# Reshaping a minibinder against Nocardia pyridoxamine 5'-phosphate oxidase

Target sequence: MWIEPNPTDTEPEPVSGESRPTGHRGSVVDLDRAEAMRLLAQAACGRVVFTRDALPAIRPVRHIVRDDRIIVLVRLISRTTDVVCARDRVVVAYEADDLDPHGRSGWAVVVTGPAHPITDPDLIARYEPMLRSGLDRAGDVVVAIEPTIVSGIALRGGY

Starting binder, 68 residues: SPFTPEQEARLDEIERETYRRVARRYLGASFEDLSPEKKEIVKLYVLVQILRRYDGDIDAYKRAALRR

Here is the predicted structure of the unmutated complex.
């Protein structure tokens, strides 16, 4: 964790104001990029975090991972009637996780990087059916997120 | 603001040092030399980590940072 530089290899120290539940024991392990991206690729959905109109926005979405990019169906710009072009870039975070309800095991991954619409019609036709879900909204388009910073943790259960 | 101007200045220094560490660790570069887009990526990464670690309580983060 970057906020606590030099955590131990196996059990990083808690930050001030943080506590560990009694009767709960596990360790937090940092994931390397390849392992984080592999876990992200195995998940089906996550959350896009971005700024729109100077406010934070969070969109739950289905995703796929292709060619080291995270592909989602989302609308990141405010204008709904304008032509979307590949130069419409927005810096976003993308989070996905698979944590047990008590936080004893699983993983969480955050990717931070630029997102842009995919405008190639052949790619849109290929990806869009894979992305459709009950989370879709009018005006959503196929977007690629480039994983500039990839970080993740795994929670190893008790002993 | 619950913080004095001196504390705010110190927090700005801590923020810049945090950006430098993140840029070095993940991008292998000095933060000051990054493109505007990559600077925004580092800043968003830092914000997301703070929100995760402090459960959205930014003032708790700031108080902890000032004690270091």
């Amino acid at each position: 964790m970057w906020i606590e530089p030099n955590p131990t290899d196996t059990e990083p120290e808690p930050v001030s104001g943080e506590s560990r539940p009694t009767g709960h024991r596990g360790s937090v392990v940092d994931l390397d990029r390849a392992e984080a991206m592999r876990l992200l690729a195995q998940a089906a959905c996550g959350r896009v975090v971005f700024t729109r109109d100077a406010l934070p926005a969070i969109r739950p979405v289905r995703h796929i991972v292709r060619d080291d990019r995270i592909i989602v169906l989302v609308r990141l710009i405010s204008r709904t009637t304008d032509v979307v072009c590949a130069r419409d870039r927005v810096v976003v975070a993308y989070e996905a996780d698979d944590l047990d309800p008590h936080g004893r095991s699983g993983w969480a991954v955050v990717v931070t990087g630029p997102a842009h619409p995919i405008t190639d019609p052949d790619l849109i036709a290929r990806y869009e059916p894979m992305l459709r879900s009950g989370l879709d909204r009018a005006g959503d388009v196929v977007v690629a997120i480039e994983p500039t910073i990839v970080s993740g943790i795994a929670l190893r259960g008790g002993y | 603001s619950p913080f004095t101007p001196e504390q705010e200045a110190r927090l700005d220094e801590i923020e810049r040092e945090t950006y430098r560490r993140v840029a070095r660790r993940y991008l292998g570069a000095s933060f000051e030399d990054l493109s505007p887009e990559k600077k925004e990526i580092v800043k968003l990464y830092v914000l997301v980590q703070i929100l995760r670690r402090y459960d959205g309580d930014i003032d708790a983060y700031k108080r902890a940072a000032l004690r270091r």

The site is a largely nonpolar patch of target strands, including Val91, Val110, Thr112 and Ile149, with Arg89 on a neighboring loop. The binder lays its second helix across it, helped by Tyr26 from its first. All structures and outcomes here are computed from modelled interfaces, not measured.

Each round makes three swaps in the running best binder, so a single swap's role can only be inferred.

## The rim and the Val91 patch

Round 1 makes p.Tyr54Gln, p.Ala64Val and p.Arg68Gln. The variant is predicted to associate about as readily as the running best, which stays. Binder positions 54 and 64 make no lasting contact, and 68 merely grazes target Thr8 instead of Val15, so little seems at stake.

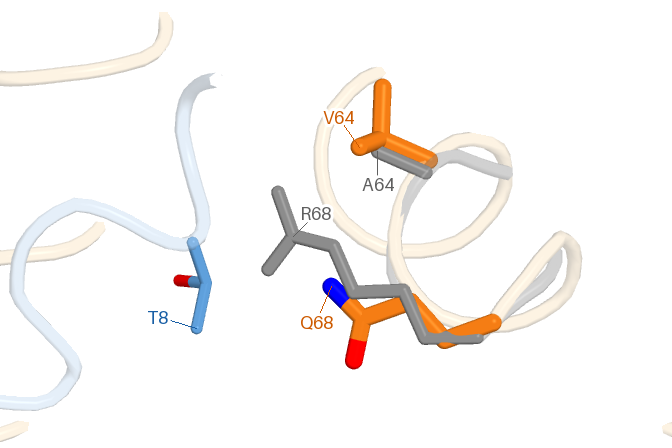
Swaps p.Arg68Gln and p.Ala64Val near target Thr8, with the old binder overlaid on the new pose (old side chains gray, new orange, target blue). Each close-up shows one of several predicted models, with close polar atoms joined by dashes; the text counts only contacts that most of the models share.

Round 2 tries p.Thr18Ser, p.Leu27Gln and p.Leu44Val, which likely disfavor complex formation strongly in the model. No reliable pose emerges. Binder Leu44 had covered target Val91 to Ala93 and Thr112, and Leu27 had brushed target Thr148 and Ile149. Polar glutamine may suit that spot poorly, but the cause is unresolved.

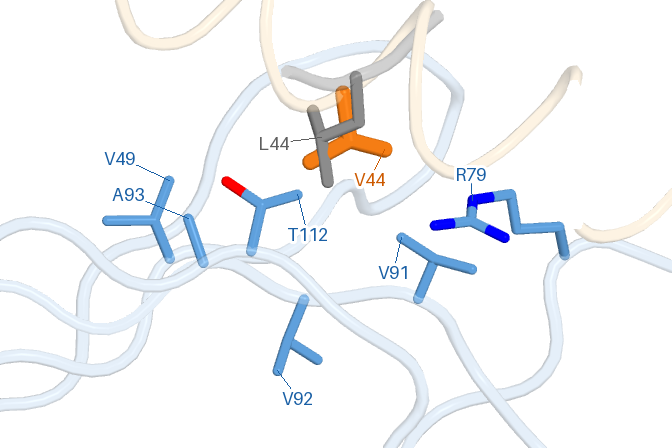
Swap p.Leu44Val beside target Val91, Val92, Ala93 and Thr112.

Round 3 brings p.Glu37Ser, p.Val46Leu and p.Arg53Tyr. The modelled interface is plausibly far less stable, and its placement is uncertain. Of these binder residues only Glu37 had steady contacts, resting against target Pro114 and forming a salt bridge with target Arg89 that uncharged serine cannot replace.

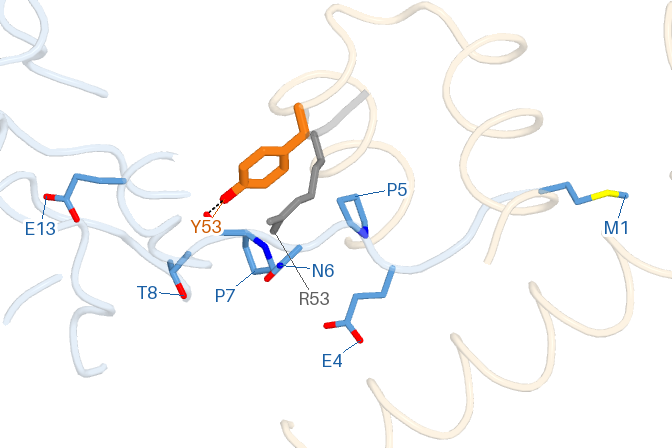
Swap p.Arg53Tyr with target Glu4, Pro5, Asn6 and Pro7.

Round 4 combines p.Glu15Gly, p.Leu44Phe and p.Leu51Glu, presumably making the binder inferior in predicted binding. Phe44 keeps leucine's partners and adds target Val49, but the binder shifts. Its Tyr26 gains target Ser151, while Tyr45 loses that residue and Val48 leaves target Val110. The ring may be too bulky, and glycine may loosen the first helix.

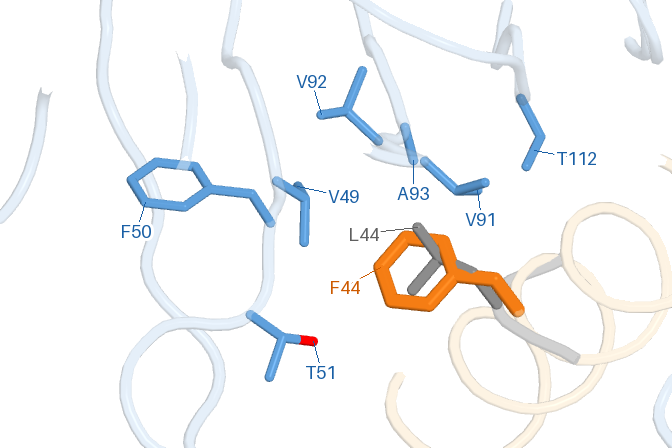
Swap p.Leu44Phe among target Val49, Val91, Ala93 and Thr112.

Round 5 introduces p.Tyr26Arg, p.Leu44Arg and p.Ile50Ala, which appear to compromise predicted binding. Binder Arg26 keeps target Ile149, pairs with Asp9 and hydrogen-bonds to the Val150 backbone. Binder Arg44 bonds to the target's Val91 backbone but gives up Val92 and Ala93. The new bonds may not repay the cost of stripping water from charged groups on a greasy surface.

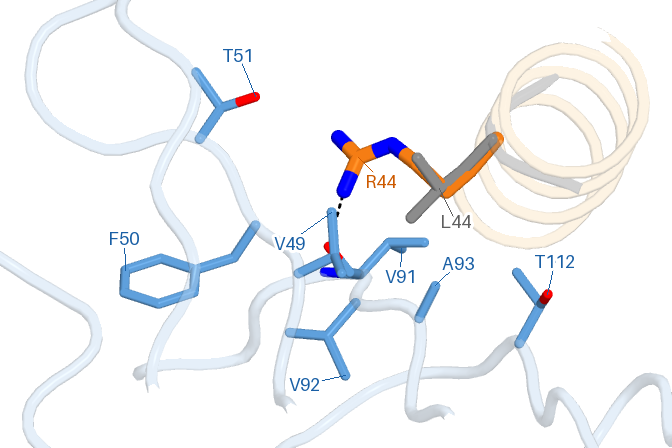
Swap p.Leu44Arg beside target Val91, Val92, Ala93 and Thr112.

## The center, around Thr112

Round 6 makes p.Glu40Asn, p.Tyr45Val and p.Arg53Asp. The variant is predicted to associate far less readily and finds no convincing pose. Binder Glu40 had leaned on target Val91, and Tyr45 had spanned target Thr112, Ile149 and Ser151, a surface valine is probably too short to cover.

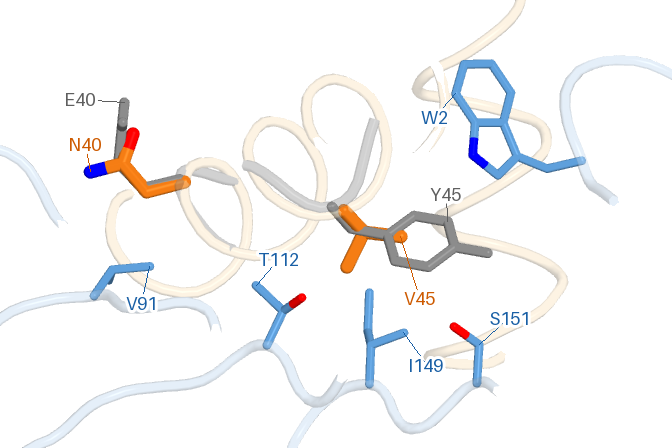
Swaps p.Tyr45Val and p.Glu40Asn, overlaid on the earlier pose, with target Val91, Thr112, Ile149 and Ser151.

Round 7 tries p.Glu37Asn, p.Ile41Phe and p.Ala64Met, which likely disfavor the modelled complex strongly. Placement is again uncertain. Binder Ile41 had nestled among target Val91, Thr112, Gly113, Thr148 and Ile149, where a ring may not fit. Asparagine also removes the charge that paired with target Arg89.

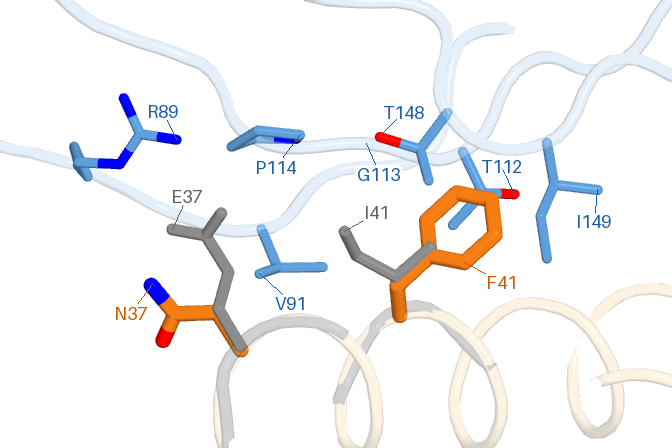
Swaps p.Ile41Phe and p.Glu37Asn, overlaid on the earlier pose, with target Arg89, Thr112, Gly113 and Thr148.

Round 8 brings p.Arg21Glu, p.Tyr45Arg and p.Arg52Gln. The predicted interface is plausibly less stable. Binder Arg45 retains target Thr112 and Ile149 and hydrogen-bonds to Ser151, yet lacks tyrosine's broad ring. Binder Gln52 only skims target Val110, and Val48 loses it, so thinner nonpolar coverage may be responsible.

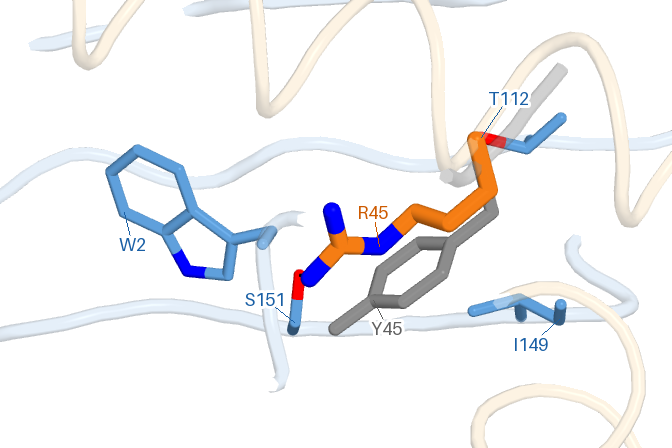
Swap p.Tyr45Arg with target Trp2, Thr112, Ile149 and Ser151.

Round 9 combines p.Ile41Ala, p.Leu47Arg and p.Gln49Met, presumably making the binder superior in predicted binding. Ala41 touches less than isoleucine did, but its backbone now hydrogen-bonds to target Thr112, suggesting that a small side chain lets the helix settle closer. Binder Met49 lies against target Val110, which glutamine only brushed and Val48 now leaves. Binder Leu27 firms up against target Thr148 and Ile149, and Tyr26 reaches target Ser151. The binder's new Arg47 hardly meets the target. All three swaps carry forward.

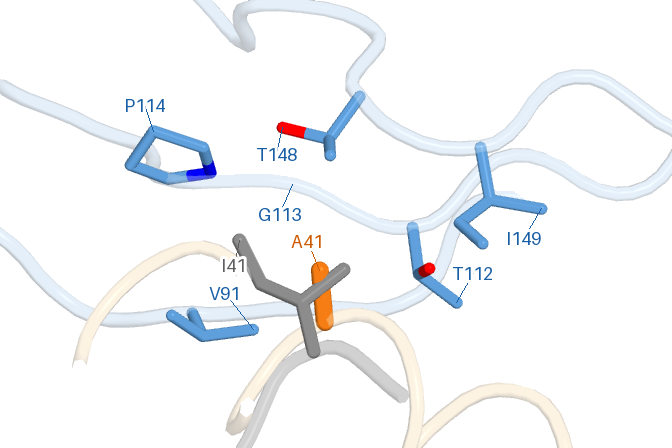
Swap p.Ile41Ala among target Val91, Thr112, Gly113 and Thr148.

## The strand from Thr148 to Ser151

Round 10 introduces p.Tyr26Phe, p.Arg52Lys and p.Tyr54His, which appear to compromise predicted binding. Binder Phe26 still covers target Ile149 to Ser151 but lacks the hydroxyl and loses the hydrogen bond to Ser151. That may contribute, since Lys52 remains marginal and His54 stays off the target.

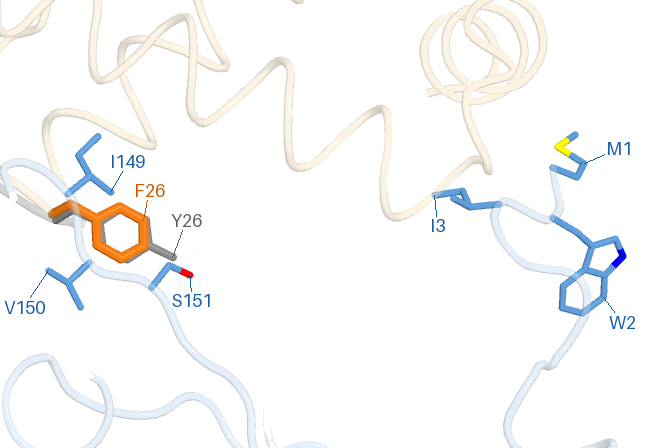
Swap p.Tyr26Phe beside target Ile149, Val150 and Ser151.

Round 11 makes p.Tyr26Phe, p.Glu37Leu and p.Arg68Lys. The variant is expected to associate far less readily. Binder Phe26 now also loses target Val150, and Lys68 drops arginine's contact with target Asn6. Binder Leu37 touches target Arg89 but cannot pair with its charge, which may explain the steeper fall than in round 10.

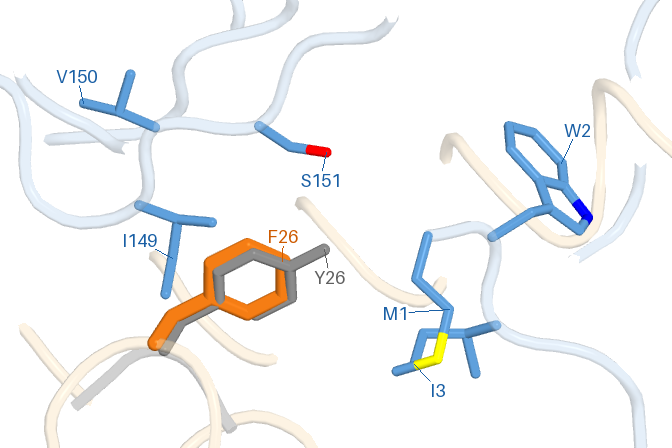
Swap p.Tyr26Phe with target Ile3, Ile149, Val150 and Ser151.

Round 12 tries p.Leu27Thr, p.Ala41Gln and p.Val42Met, which likely disfavor the predicted complex heavily. No dependable pose results. Glutamine probably crowds the binder's close approach to target Thr112, while threonine offers target Thr148 and Ile149 less nonpolar surface than leucine.

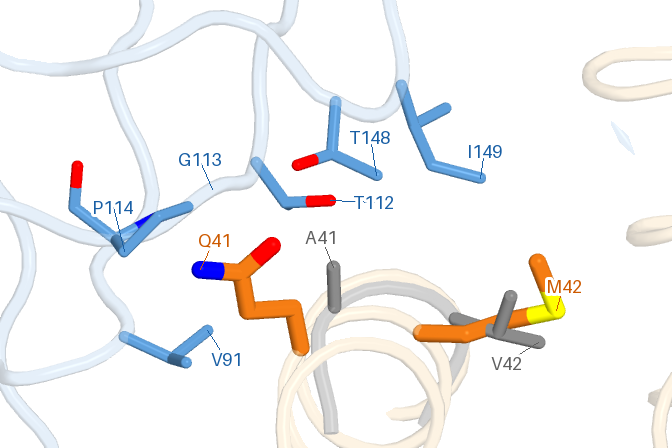
Swaps p.Ala41Gln and p.Val42Met, overlaid on the earlier pose, with target Thr112, Thr148 and Ile149.

## Along the second helix

Round 13 brings p.Glu37Val, p.Leu44Val and p.Ala65Leu. The computed interface is plausibly less stable. Binder Val44 keeps target Val91 and Thr112 but not Val92 or Ala93, and Val42 gains target Ile149. Binder Val37 retains target Pro114 but forfeits the Arg89 salt bridge, a recurring suspect.

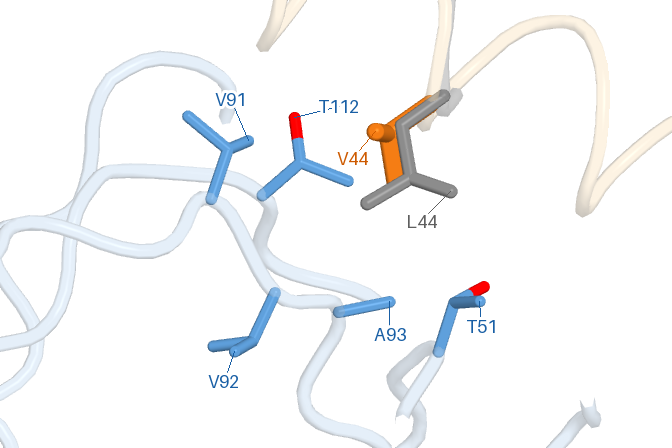
Swap p.Leu44Val with target Val91, Val92, Ala93 and Thr112.

Round 14 combines p.Ala41Gln, p.Tyr45Val and p.Arg68Thr, presumably leaving the binder far inferior in predicted binding. The model cannot place it with confidence. Enlarging position 41 and shrinking 45 probably spoil the fit around target Thr112, and valine cannot supply tyrosine's hydrogen bond to target Ser151.

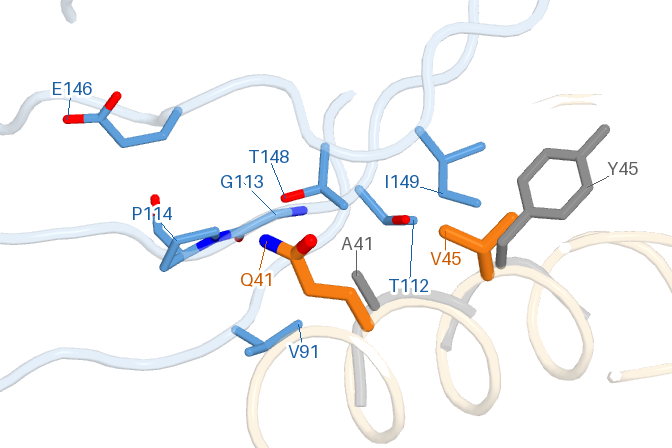
Swaps p.Tyr45Val and p.Ala41Gln, overlaid on the earlier pose, with target Thr112, Thr148 and Ile149.

Round 15 introduces p.Arg21Lys, p.Leu44Phe and p.Arg52Val, which appear to compromise predicted binding severely. Binder Lys21 loses arginine's hydrogen bond to the target's Glu4 backbone, and Val52 leaves the surface. Phe44 keeps leucine's partners, but its bulk may displace the binder: Glu40 slips off target Val91, Leu27 leaves target Ile149, and Tyr26 no longer bonds to target Ser151.

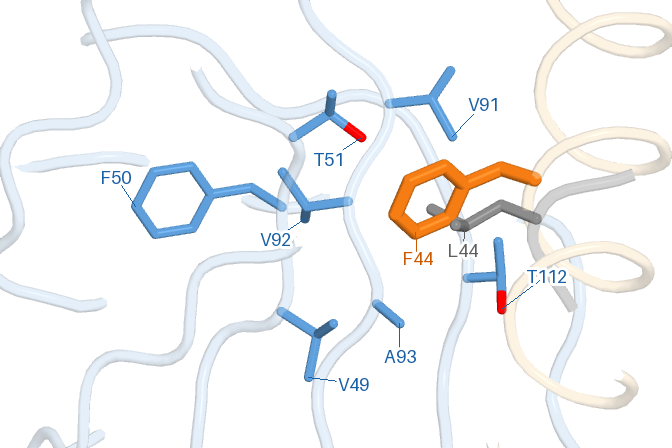
Swap p.Leu44Phe among target Val49, Val91, Ala93 and Thr112.

Round 16 makes p.Leu44Val, p.Leu51Arg and p.Arg53Met. The variant is predicted to associate more readily, and all three swaps carry forward. Binder Met53 trades a salt bridge with target Glu11 for nonpolar contact with Pro5, while Arg51 has no steady partner. Val44 and Val42 behave as in round 13, but here the binder keeps Glu37. Tyr26 loses its hydrogen bond to target Ser151, so that bond seems dispensable.

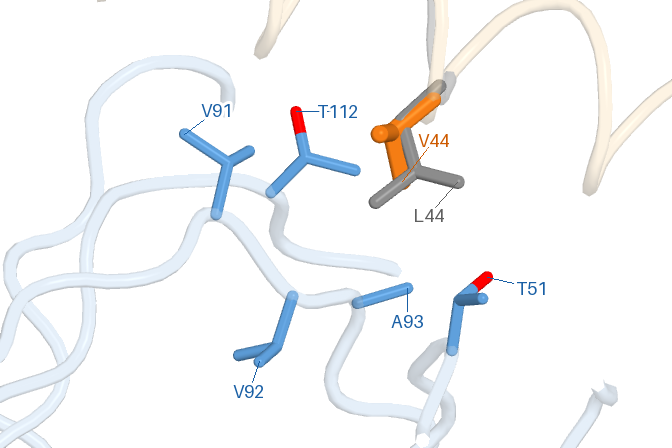
Swap p.Leu44Val beside target Thr51, Val91, Ala93 and Thr112.

Round 17 tries p.Tyr26Lys, p.Glu37Ala and p.Tyr45Phe, which likely disfavor formation of the modelled complex. Binder Ala37 abandons target Arg89 and Pro114, and Phe45 loses target Ile3 and the hydrogen bond to Ser151. Binder Lys26 bonds to that serine but leaves target Val150. Neither this bond nor binder Arg25 reaching target Met1 seems to compensate.

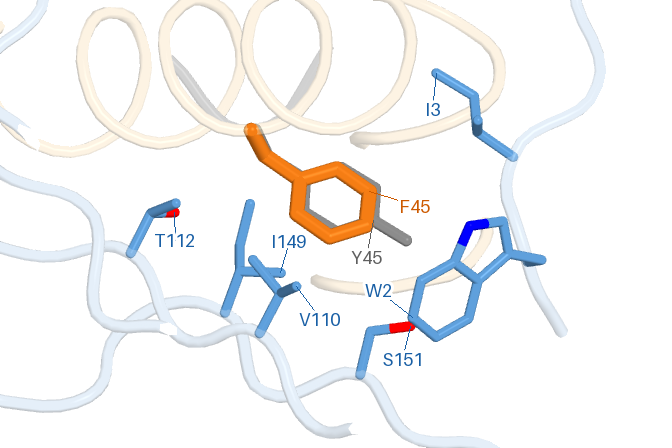
Swap p.Tyr45Phe with target Ile3, Val110, Thr112, Ile149 and Ser151.

## The whole interface

The overall best comes from round 16 and is predicted to bind far better than the start, with a confidently modelled interface. It carries p.Ile41Ala, p.Leu44Val, p.Leu47Arg, p.Gln49Met, p.Leu51Arg and p.Arg53Met.

Final binder: SPFTPEQEARLDEIERETYRRVARRYLGASFEDLSPEKKEAVKVYVRVMIRRMYDGDIDAYKRAALRR

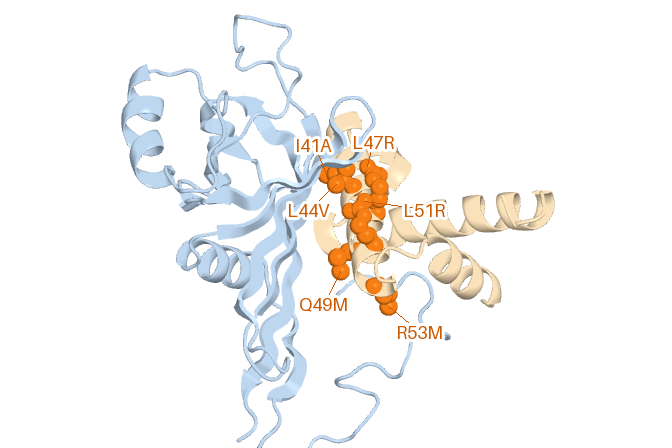
The final complex, with the target pale blue, the binder pale orange and side chains changed from the start as orange spheres.

Although no swap is tested alone, the predictions favor a close-fitting nonpolar center: tiny Ala41 against target Thr112, a modest aliphatic residue at 44 over target Val91, and Tyr45 covering target Val110, Thr112 and Ile149 while bonding to Ser151. Binder Tyr26, Leu27 and Val42 add aromatic and aliphatic cover around target Ile149. Methionines at 49 and 53 suit the target's N-terminal tail, meeting Trp2 and Ile3, and Pro5, respectively.

At the edges, the predictions favor complementary charges, with binder Glu37 pairing with target Arg89. Binder Arg52 pairs with target Glu95, despite lying near the like charge of target Arg47. They argue against removing either binder charge, adding bulk at 41, putting a ring or charge at 44, making 27 polar, or replacing the tyrosines at 26 and 45.